User: Which surface of the target does this binder cover? The target is a putative transposase, a YhgA-like domain-containing protein from Enterobacteriaceae, and the binder is a 93-residue minibinder.

Target sequence: MTHRSMAALTLLQKHIHQRDIATLTDQLVTLLMADTLSSPLVMTLIQYLIQAGESADSEAFVRELAQRVPQHGDALMTIAQQLEQKGIEKGIEKGIQLGEQRGIEKGRYEGGREATLKIARTMLQNGIDSSTVMKMTGLTEDDLAQIRH

Starting binder: DEAAIARIKRLVEQILAQLKAVVENARDHGTVAQALRDARGLASELRREISELKVAAGDDPRLRRTVRDFEIFHSLLERPIDLLAAKLHRALN

Predicted structure:
């Protein structure tokens, strides 16, 4: 019950957000077609709304605005191009971060395993039974079999 | 009416200057918090000025379109300010 209720709530929240974005787009088109704001002010407003929003596709949002509001089309397309570039840069940065994190985690795991095997060998050499060694070190019976040889 | 429109346009520019500061200083939480507070204060002033212009506009269709456009701008401020404040709160906790 609780799991199903959380899933339904999450789906409803996503639907409300998507509806709010569509309403925002229509309101923005109305405002921007009125030509009451200069292009620099339009750019500031749009950049602010993108930063505040949780839209997964801010570039598509801005490209739709540019199509529907030609008098600010160049300024809006500039923002869309900046968003495309930022997305590419963040994807590259995240890929580098994930690769570094995975490399660090793999090295710590491998180093930790060798240290654990040494401890287990010492415990066995001092007469501690295999069951106790497995409990204390977290090693499996297969691991201990390798050590004994 | 022209004076009121000029005051409203100045408020719009001041609000957007504060929002630009939020965008440009996203990692400086103190600066962002202050800019959001200032933007909320200016938005309250903007609401009052728009309300006064709406009364003055009466049935004038040109002024009522201008009022509508300012009302749309004002309505666009509150939700994003709240969303950014919530994002700031999550980042601090």
């Amino acid at each position: 019950m609780t799991h199903r209720s959380m899933a339904a709530l999450t789906l409803l929240q996503k639907h409300i957000h998507q509806r709010d974005i569509a309403t925002l787009t229509d309101q923005l088109v109305t405002l921007l077609m009125a030509d009451t704001l200069s292009s620099p002010l339009v750019m500031t407003l749009i950049q602010y709304l993108i930063q505040a929003g949780e839209s997964a596709d801010s570039e598509a949002f801005v490209r739709e605005l540019a199509q529907r509001v030609p008098q600010h089309g160049d300024a809006l397309m500039t923002i869309a191009q900046q968003l495309e570039q930022k997305g590419i840069e963040k994807g590259i940065e995240k890929g580098i971060q994930l690769g570094e994190q995975r490399g660090i985690e793999k090295g710590r795991y491998e180093g930790g395993r060798e240290a654990t095997l040494k401890i287990a060998r010492t415990m066995l050499q001092n007469g501690i039974d295999s069951s106790t060694v497995m409990k204390m070190t977290g090693l499996t019976e297969d691991d201990l079999a390798q050590i004994r040889h | 009416d022209e004076a009121a429109i000029a005051r409203i346009k100045r408020l719009v520019e001041q609000i957007l200057a504060q929002l630009k500061a939020v965008v440009e200083n996203a990692r400086d939480h103190g600066t962002v918090a202050q800019a959001l507070r200032d933007a909320r204060g200016l938005a309250s002033e903007l609401r009052r000025e728009i309300s006064e212009l709406k009364v003055a506009a009466g049935d004038d269709p040109r002024l009522r379109r201008t009022v509508r456009d300012f009302e749309i701008f004002h309505s666009l401020l509150e939700r994003p300010i709240d969303l950014l404040a919530a994002k700031l709160h999550r980042a601090l906790n």

Advisor: It covers a mostly helical, largely hydrophobic surface that includes target L24, L28, L31, L41, L45, Y48 and A52, using its own helices 1 and 3. All structures and binding effects here are computed predictions, not laboratory measurements. Each variant is ranked against the baseline, the best design so far.

User: Step 1 makes L16W and L83A in the binder. L16 on helix 1 rests against target L41, T44 and L45, and L83 on helix 3 grazes target A52. How does it compare with the start?

Advisor: It probably underperforms by a wide margin, so the start remains the baseline. No reliable bound arrangement emerges. Tryptophan may be too bulky for the leucine's space, though neither mutation is isolated.

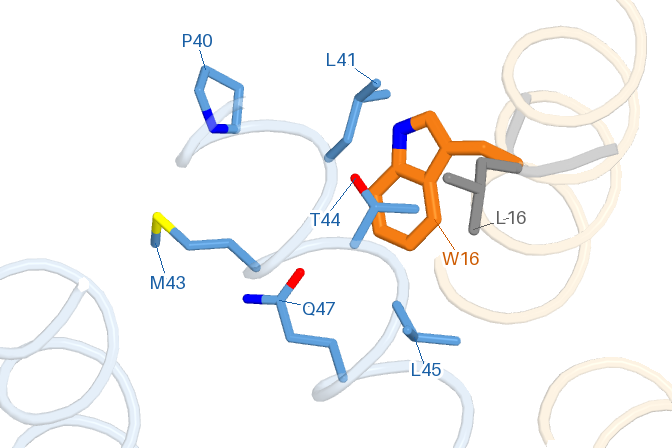
L16W overlaid on the earlier pose near target L41, T44 and L45, with the old side chain gray, the new one orange and target residues blue. In every panel, a dashed line is a polar contact in that particular model; the text goes by what most predictions agree on, which may be fewer bonds.

User: Step 2 pairs V12E with P80V. V12 brushes target L37, while P80 sits against target Y48, L49 and A52. Does binding drop?

Advisor: Yes, it is predicted to drop, and both are discarded. The binder's placement is uncertain. A charge beside leucine, or a branched residue replacing compact proline, could be responsible.

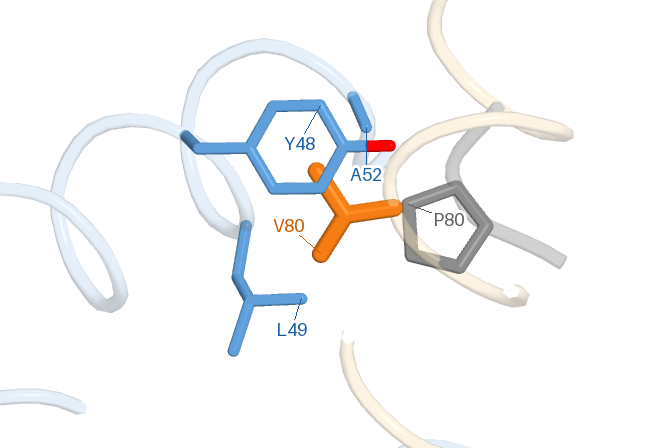
P80V overlaid on the earlier pose, with target Y48, L49 and A52.

User: Step 3 is V22I on helix 1, where valine just reaches target Q51. What happens to affinity?

Advisor: Predicted affinity rises, and V22I joins the baseline. I22 has no stable target contact, so any benefit looks indirect. Binder V12 now packs against target L37 and binder D69 hydrogen-bonds to target T36, while binder F73 leaves target L31.

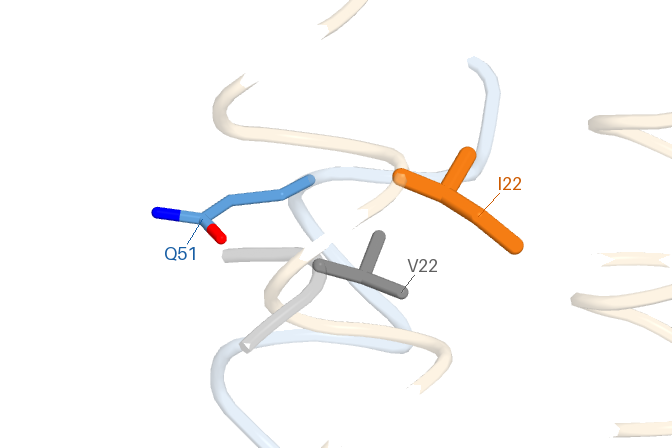
V22I beside target Q51.

User: Step 4 combines E13M and R79Y. E13 lies against target L41, and R79 on helix 3 forms a salt bridge with target D20 and a hydrogen bond to H17. Would they help or hurt?

Advisor: They are expected to hurt, so neither stays. M13 only skims L41, and Y79 lies against target I16 and L49. Binder F73 regains target L31, but the new packing may not repay the lost charge pair.

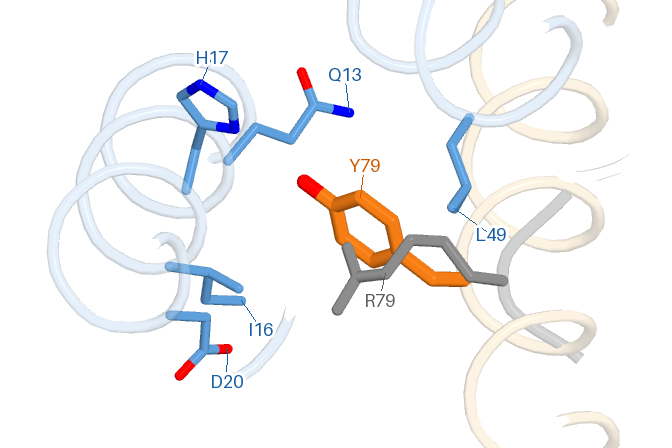
R79Y among target I16, H17, D20 and L49.

User: Step 5 makes R27G, at a loop position without lasting target contact, and R79T, at the arginine that holds target D20 and H17. Does this favour binding?

Advisor: It strongly disfavours predicted binding, and the baseline stands. There is no dependable complex to inspect. Threonine cannot make the salt bridge, and glycine may loosen the loop.

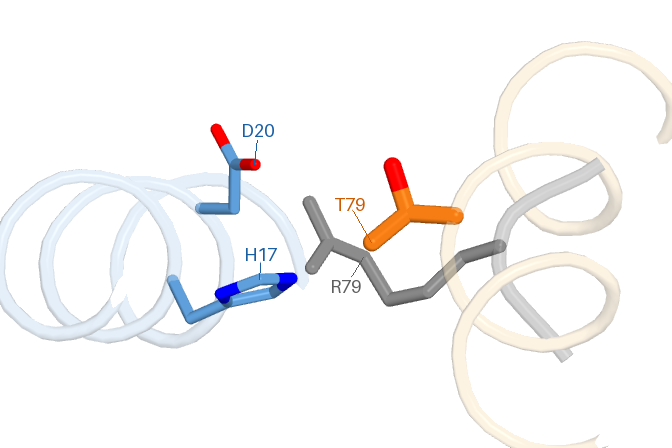
R79T with target H17 and D20.

User: Step 6 puts I72N and L76M on helix 3. I72 touches target Q27, T30 and L31, and L76 touches target L24, Q27, L28 and L45. How does it rank?

Advisor: Probably far below the baseline, so both are dropped. The binding mode is unresolved. Polar asparagine plausibly suits this leucine-rich patch poorly, and flexible methionine may fit less snugly.

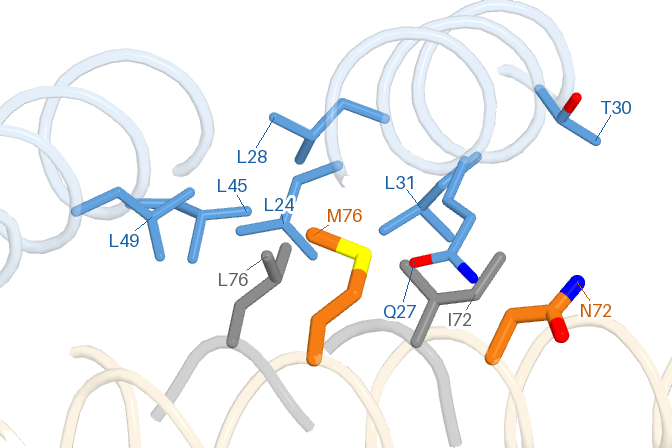
L76M and I72N with target L24, Q27, L28, L31 and L45.

User: Step 7 makes L19F and L84F. In the baseline, L19 on helix 1 has no consistent partner, and L84 on helix 3 meets target A52. Does binding fall?

Advisor: No, predicted binding climbs, and both carry forward. F19 packs against target Y48, and F84 keeps A52. Binder F73 adds target L31 and V42, and binder R79 adds target L49, though binder V12 loses target L37. Aromatic packing on Y48 is a plausible reason, but the credit belongs to the pair.

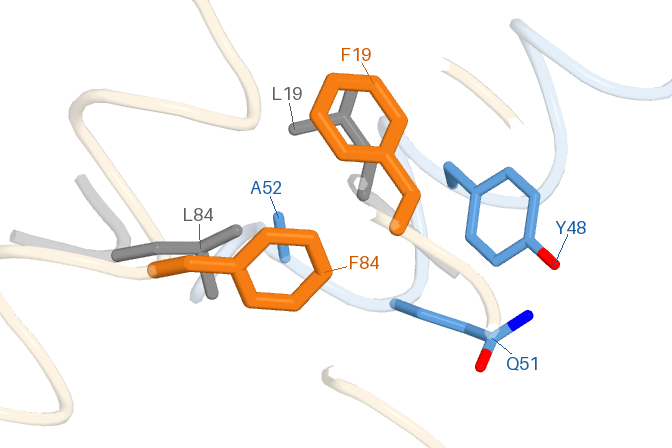
L84F and L19F with target Y48, Q51 and A52.

User: Step 8 is A21R, at a helix 1 position that does not engage the target. What does affinity do?

Advisor: Computed affinity holds about steady, and the baseline keeps alanine. Arginine finds no stable partner either, which likely explains the tolerance.

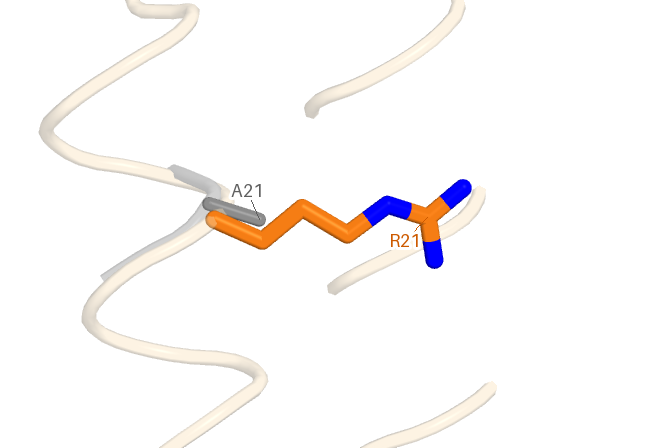
A21R, with no target residue near enough to draw.

User: Step 9 combines A21R with I72E, where isoleucine contacts target Q27 and L31. Help or hurt?

Advisor: Hurt, badly, in the prediction, so neither is kept. R21 still has no partner. E72 retains both contacts and hydrogen-bonds to Q27, and binder L16 gains target L45. Since A21R alone is neutral, I72E is the likely cause: partly burying a charge may cost more than a hydrogen bond returns.

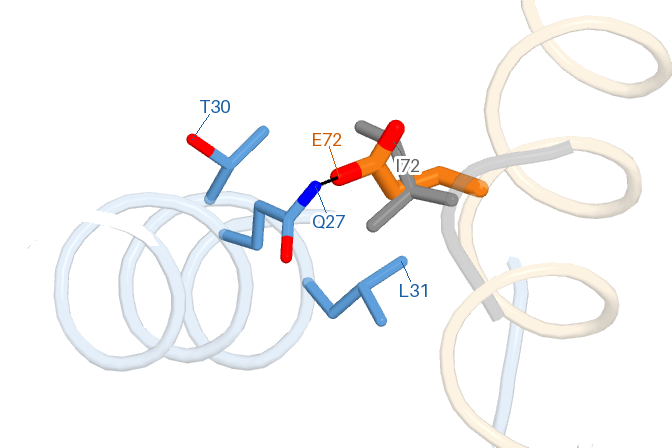
I72E with target Q27, T30 and L31.

User: Step 10 joins K20A to L76M. K20 on helix 1 grazes target Y48, and L76 nestles among target L24, Q27, L28 and L45. Is binding favoured or disfavoured?

Advisor: Modelled binding is heavily disfavoured, leaving the baseline unchanged. No trustworthy pose results. L76M recurs from step 6, which casts suspicion on it without isolating it.

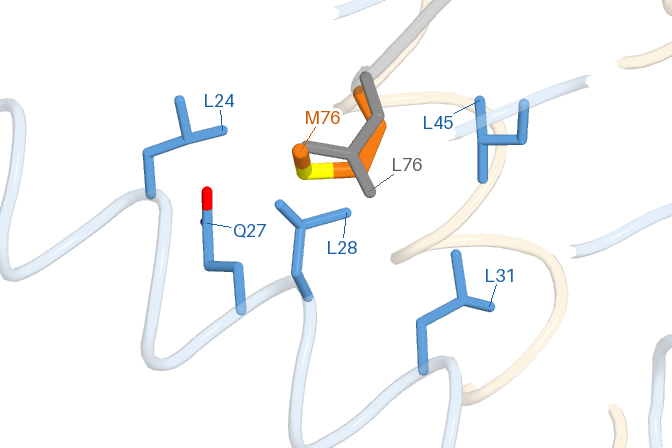
L76M among target L24, Q27, L28 and L45.

User: Step 11 is I72V alone, at the contact with target Q27 and L31. How does it compare?

Advisor: It probably underperforms the baseline, so isoleucine stays. Valine touches the same residues, while binder R90 loses its salt bridge to target E54. With one carbon fewer, valine may fill the site less well.

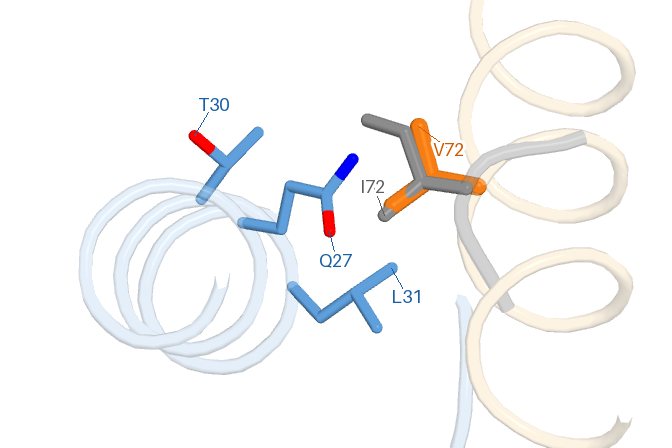
I72V beside target Q27, T30 and L31.

User: Step 12 makes F19I and D69F. F19 leans on target Y48, and D69 on helix 3 touches and hydrogen-bonds to target T36. Does binding drop?

Advisor: Yes, predicted binding drops sharply, and both are set aside. The binder cannot be placed with confidence. Losing the ring at 19, the hydrogen bond acceptor at 69, or both could explain it.

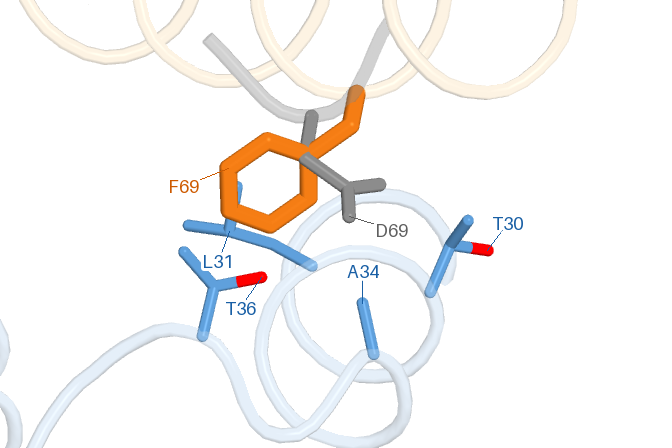
D69F with target T30, L31, A34 and T36.

User: Step 13 trims helix 3 with L77A and L83A. L77 skims target L45, and L83 rests on target A52. What happens to affinity?

Advisor: It is predicted to rise, and both enter the baseline. The alanines keep those contacts. Binder V12, E13 and L16 gain packing on target L37, L41 and L45 respectively, while binder F73 loses target L31 and V42. Smaller side chains may let helix 1 settle closer. This also makes L16W the likelier problem in step 1.

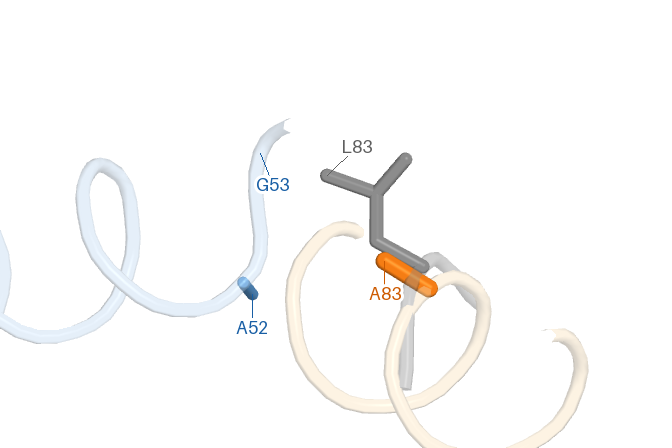
L83A beside target A52 and G53.

User: Step 14 makes F19Y, at the contact with target Y48, and D69E, at the hydrogen bond to target T36. Would that help or hurt?

Advisor: Neither, really, as modelled, so the baseline stays. Y19 keeps Y48, and E69 keeps the hydrogen bond and reaches target A34, while binder P80 loses target A52. Preserving the ring and the carboxylate seems sufficient.

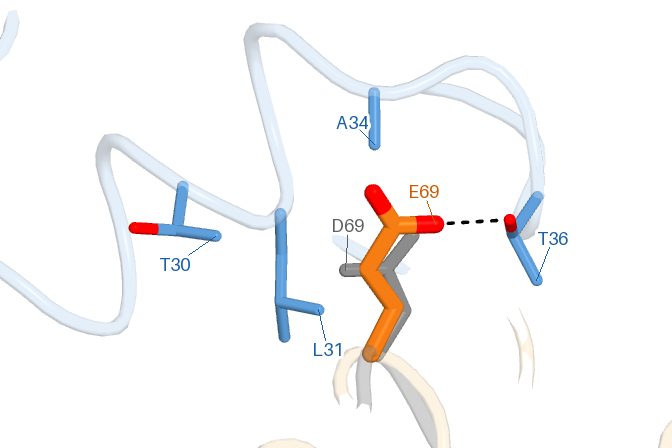
D69E near target A34 and T36.

User: Step 15 makes F19D and F84L, replacing the rings on target Y48 and A52. Does it favour binding?

Advisor: It is predicted to disfavour binding greatly and is not adopted. The pose is unreliable. Earlier baselines bind in the predictions with L84, so a short, charged aspartate beside Y48 is the stronger suspect.

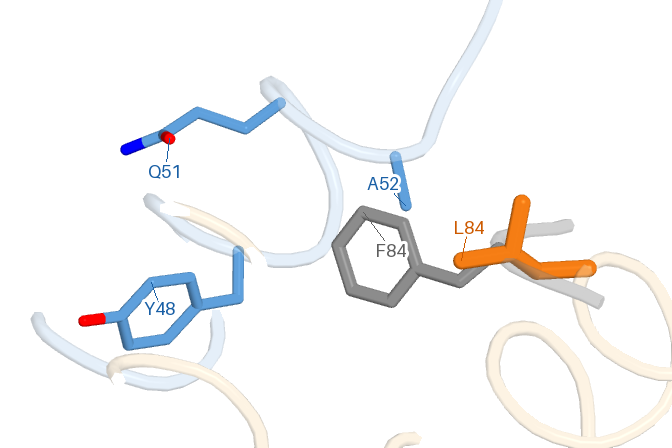
F84L overlaid on the earlier pose, with target Y48, Q51 and A52.

User: Step 16 is R79T alone. R79 currently pairs with target D20 and lies along target L24 and L49. How does it rank?

Advisor: Probably far below the baseline, so arginine remains. T79 makes no lasting contact, and a new salt bridge from binder K87 to target E54 does not compensate. Arginine apparently supplies both charge and reach, which fits steps 4 and 5.

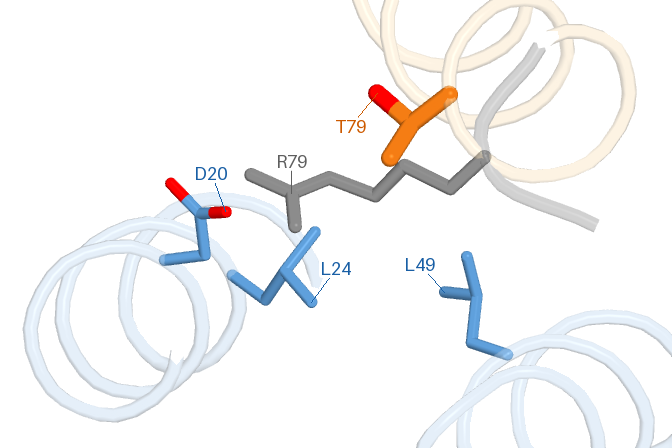
R79T with target D20, L24 and L49.

User: Step 17 combines F19N and L76M. F19 contacts target Y48, and L76 contacts target Q27, L28 and L45. Does binding drop?

Advisor: Yes, steeply in the prediction, and neither is retained. No convincing complex forms. Every variant with L76M fares poorly, but losing the ring at 19 could also account for this one.

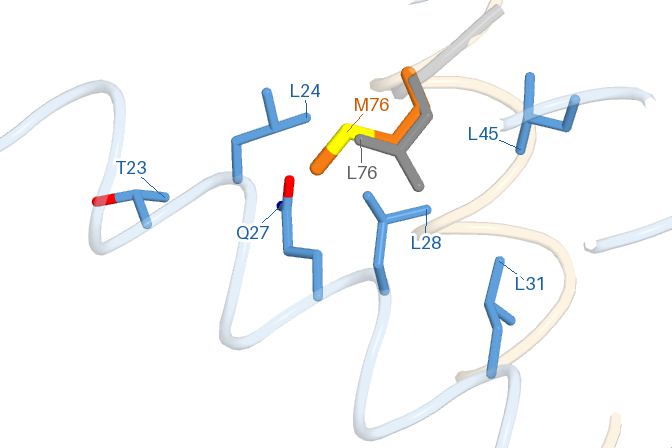
L76M overlaid on the earlier pose, with target L24, Q27, L28 and L45.

User: Which design ranks highest, and what does this target want?

Advisor: The step 13 design, carrying L19F, V22I, L77A, L83A and L84F, ranks far above the start and has a confidently predicted interface.

Final binder: DEAAIARIKRLVEQILAQFKAIVENARDHGTVAQALRDARGLASELRREISELKVAAGDDPRLRRTVRDFEIFHSLAERPIDAFAAKLHRALN

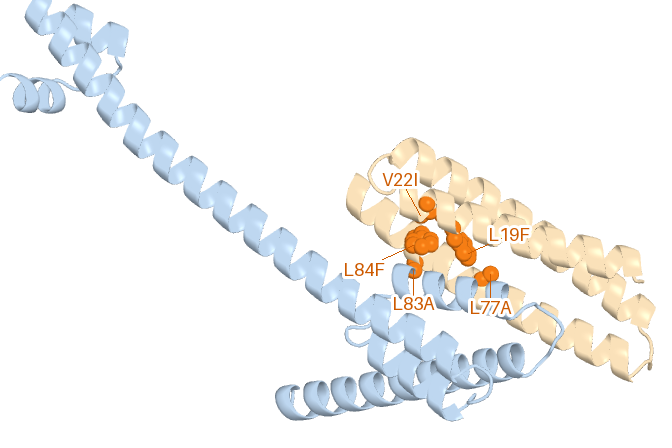
The final complex, with the target pale blue, the binder pale orange and side chains that differ from the start as orange spheres.

The predictions favour a closely fitted hydrophobic centre. Binder L16 lies on target L41, T44 and L45, binder I72 on target Q27, T30 and L31, and binder L76 on target Q27, L28 and L45. Phenylalanine or tyrosine at binder position 19 suits target Y48. Binder F84, A77 and A83 are favoured too, though only as parts of paired mutations, and I22 seems to help indirectly.

Around that centre, the predictions favour arginine at binder position 79 for target D20, and a carboxylate at 69 for target T36. They argue most clearly against a charged or smaller residue at binder position 72 and threonine at 79. With less certainty, since these come paired, they also disfavour tryptophan at 16, small polar residues at 19, phenylalanine at 69 and methionine at 76.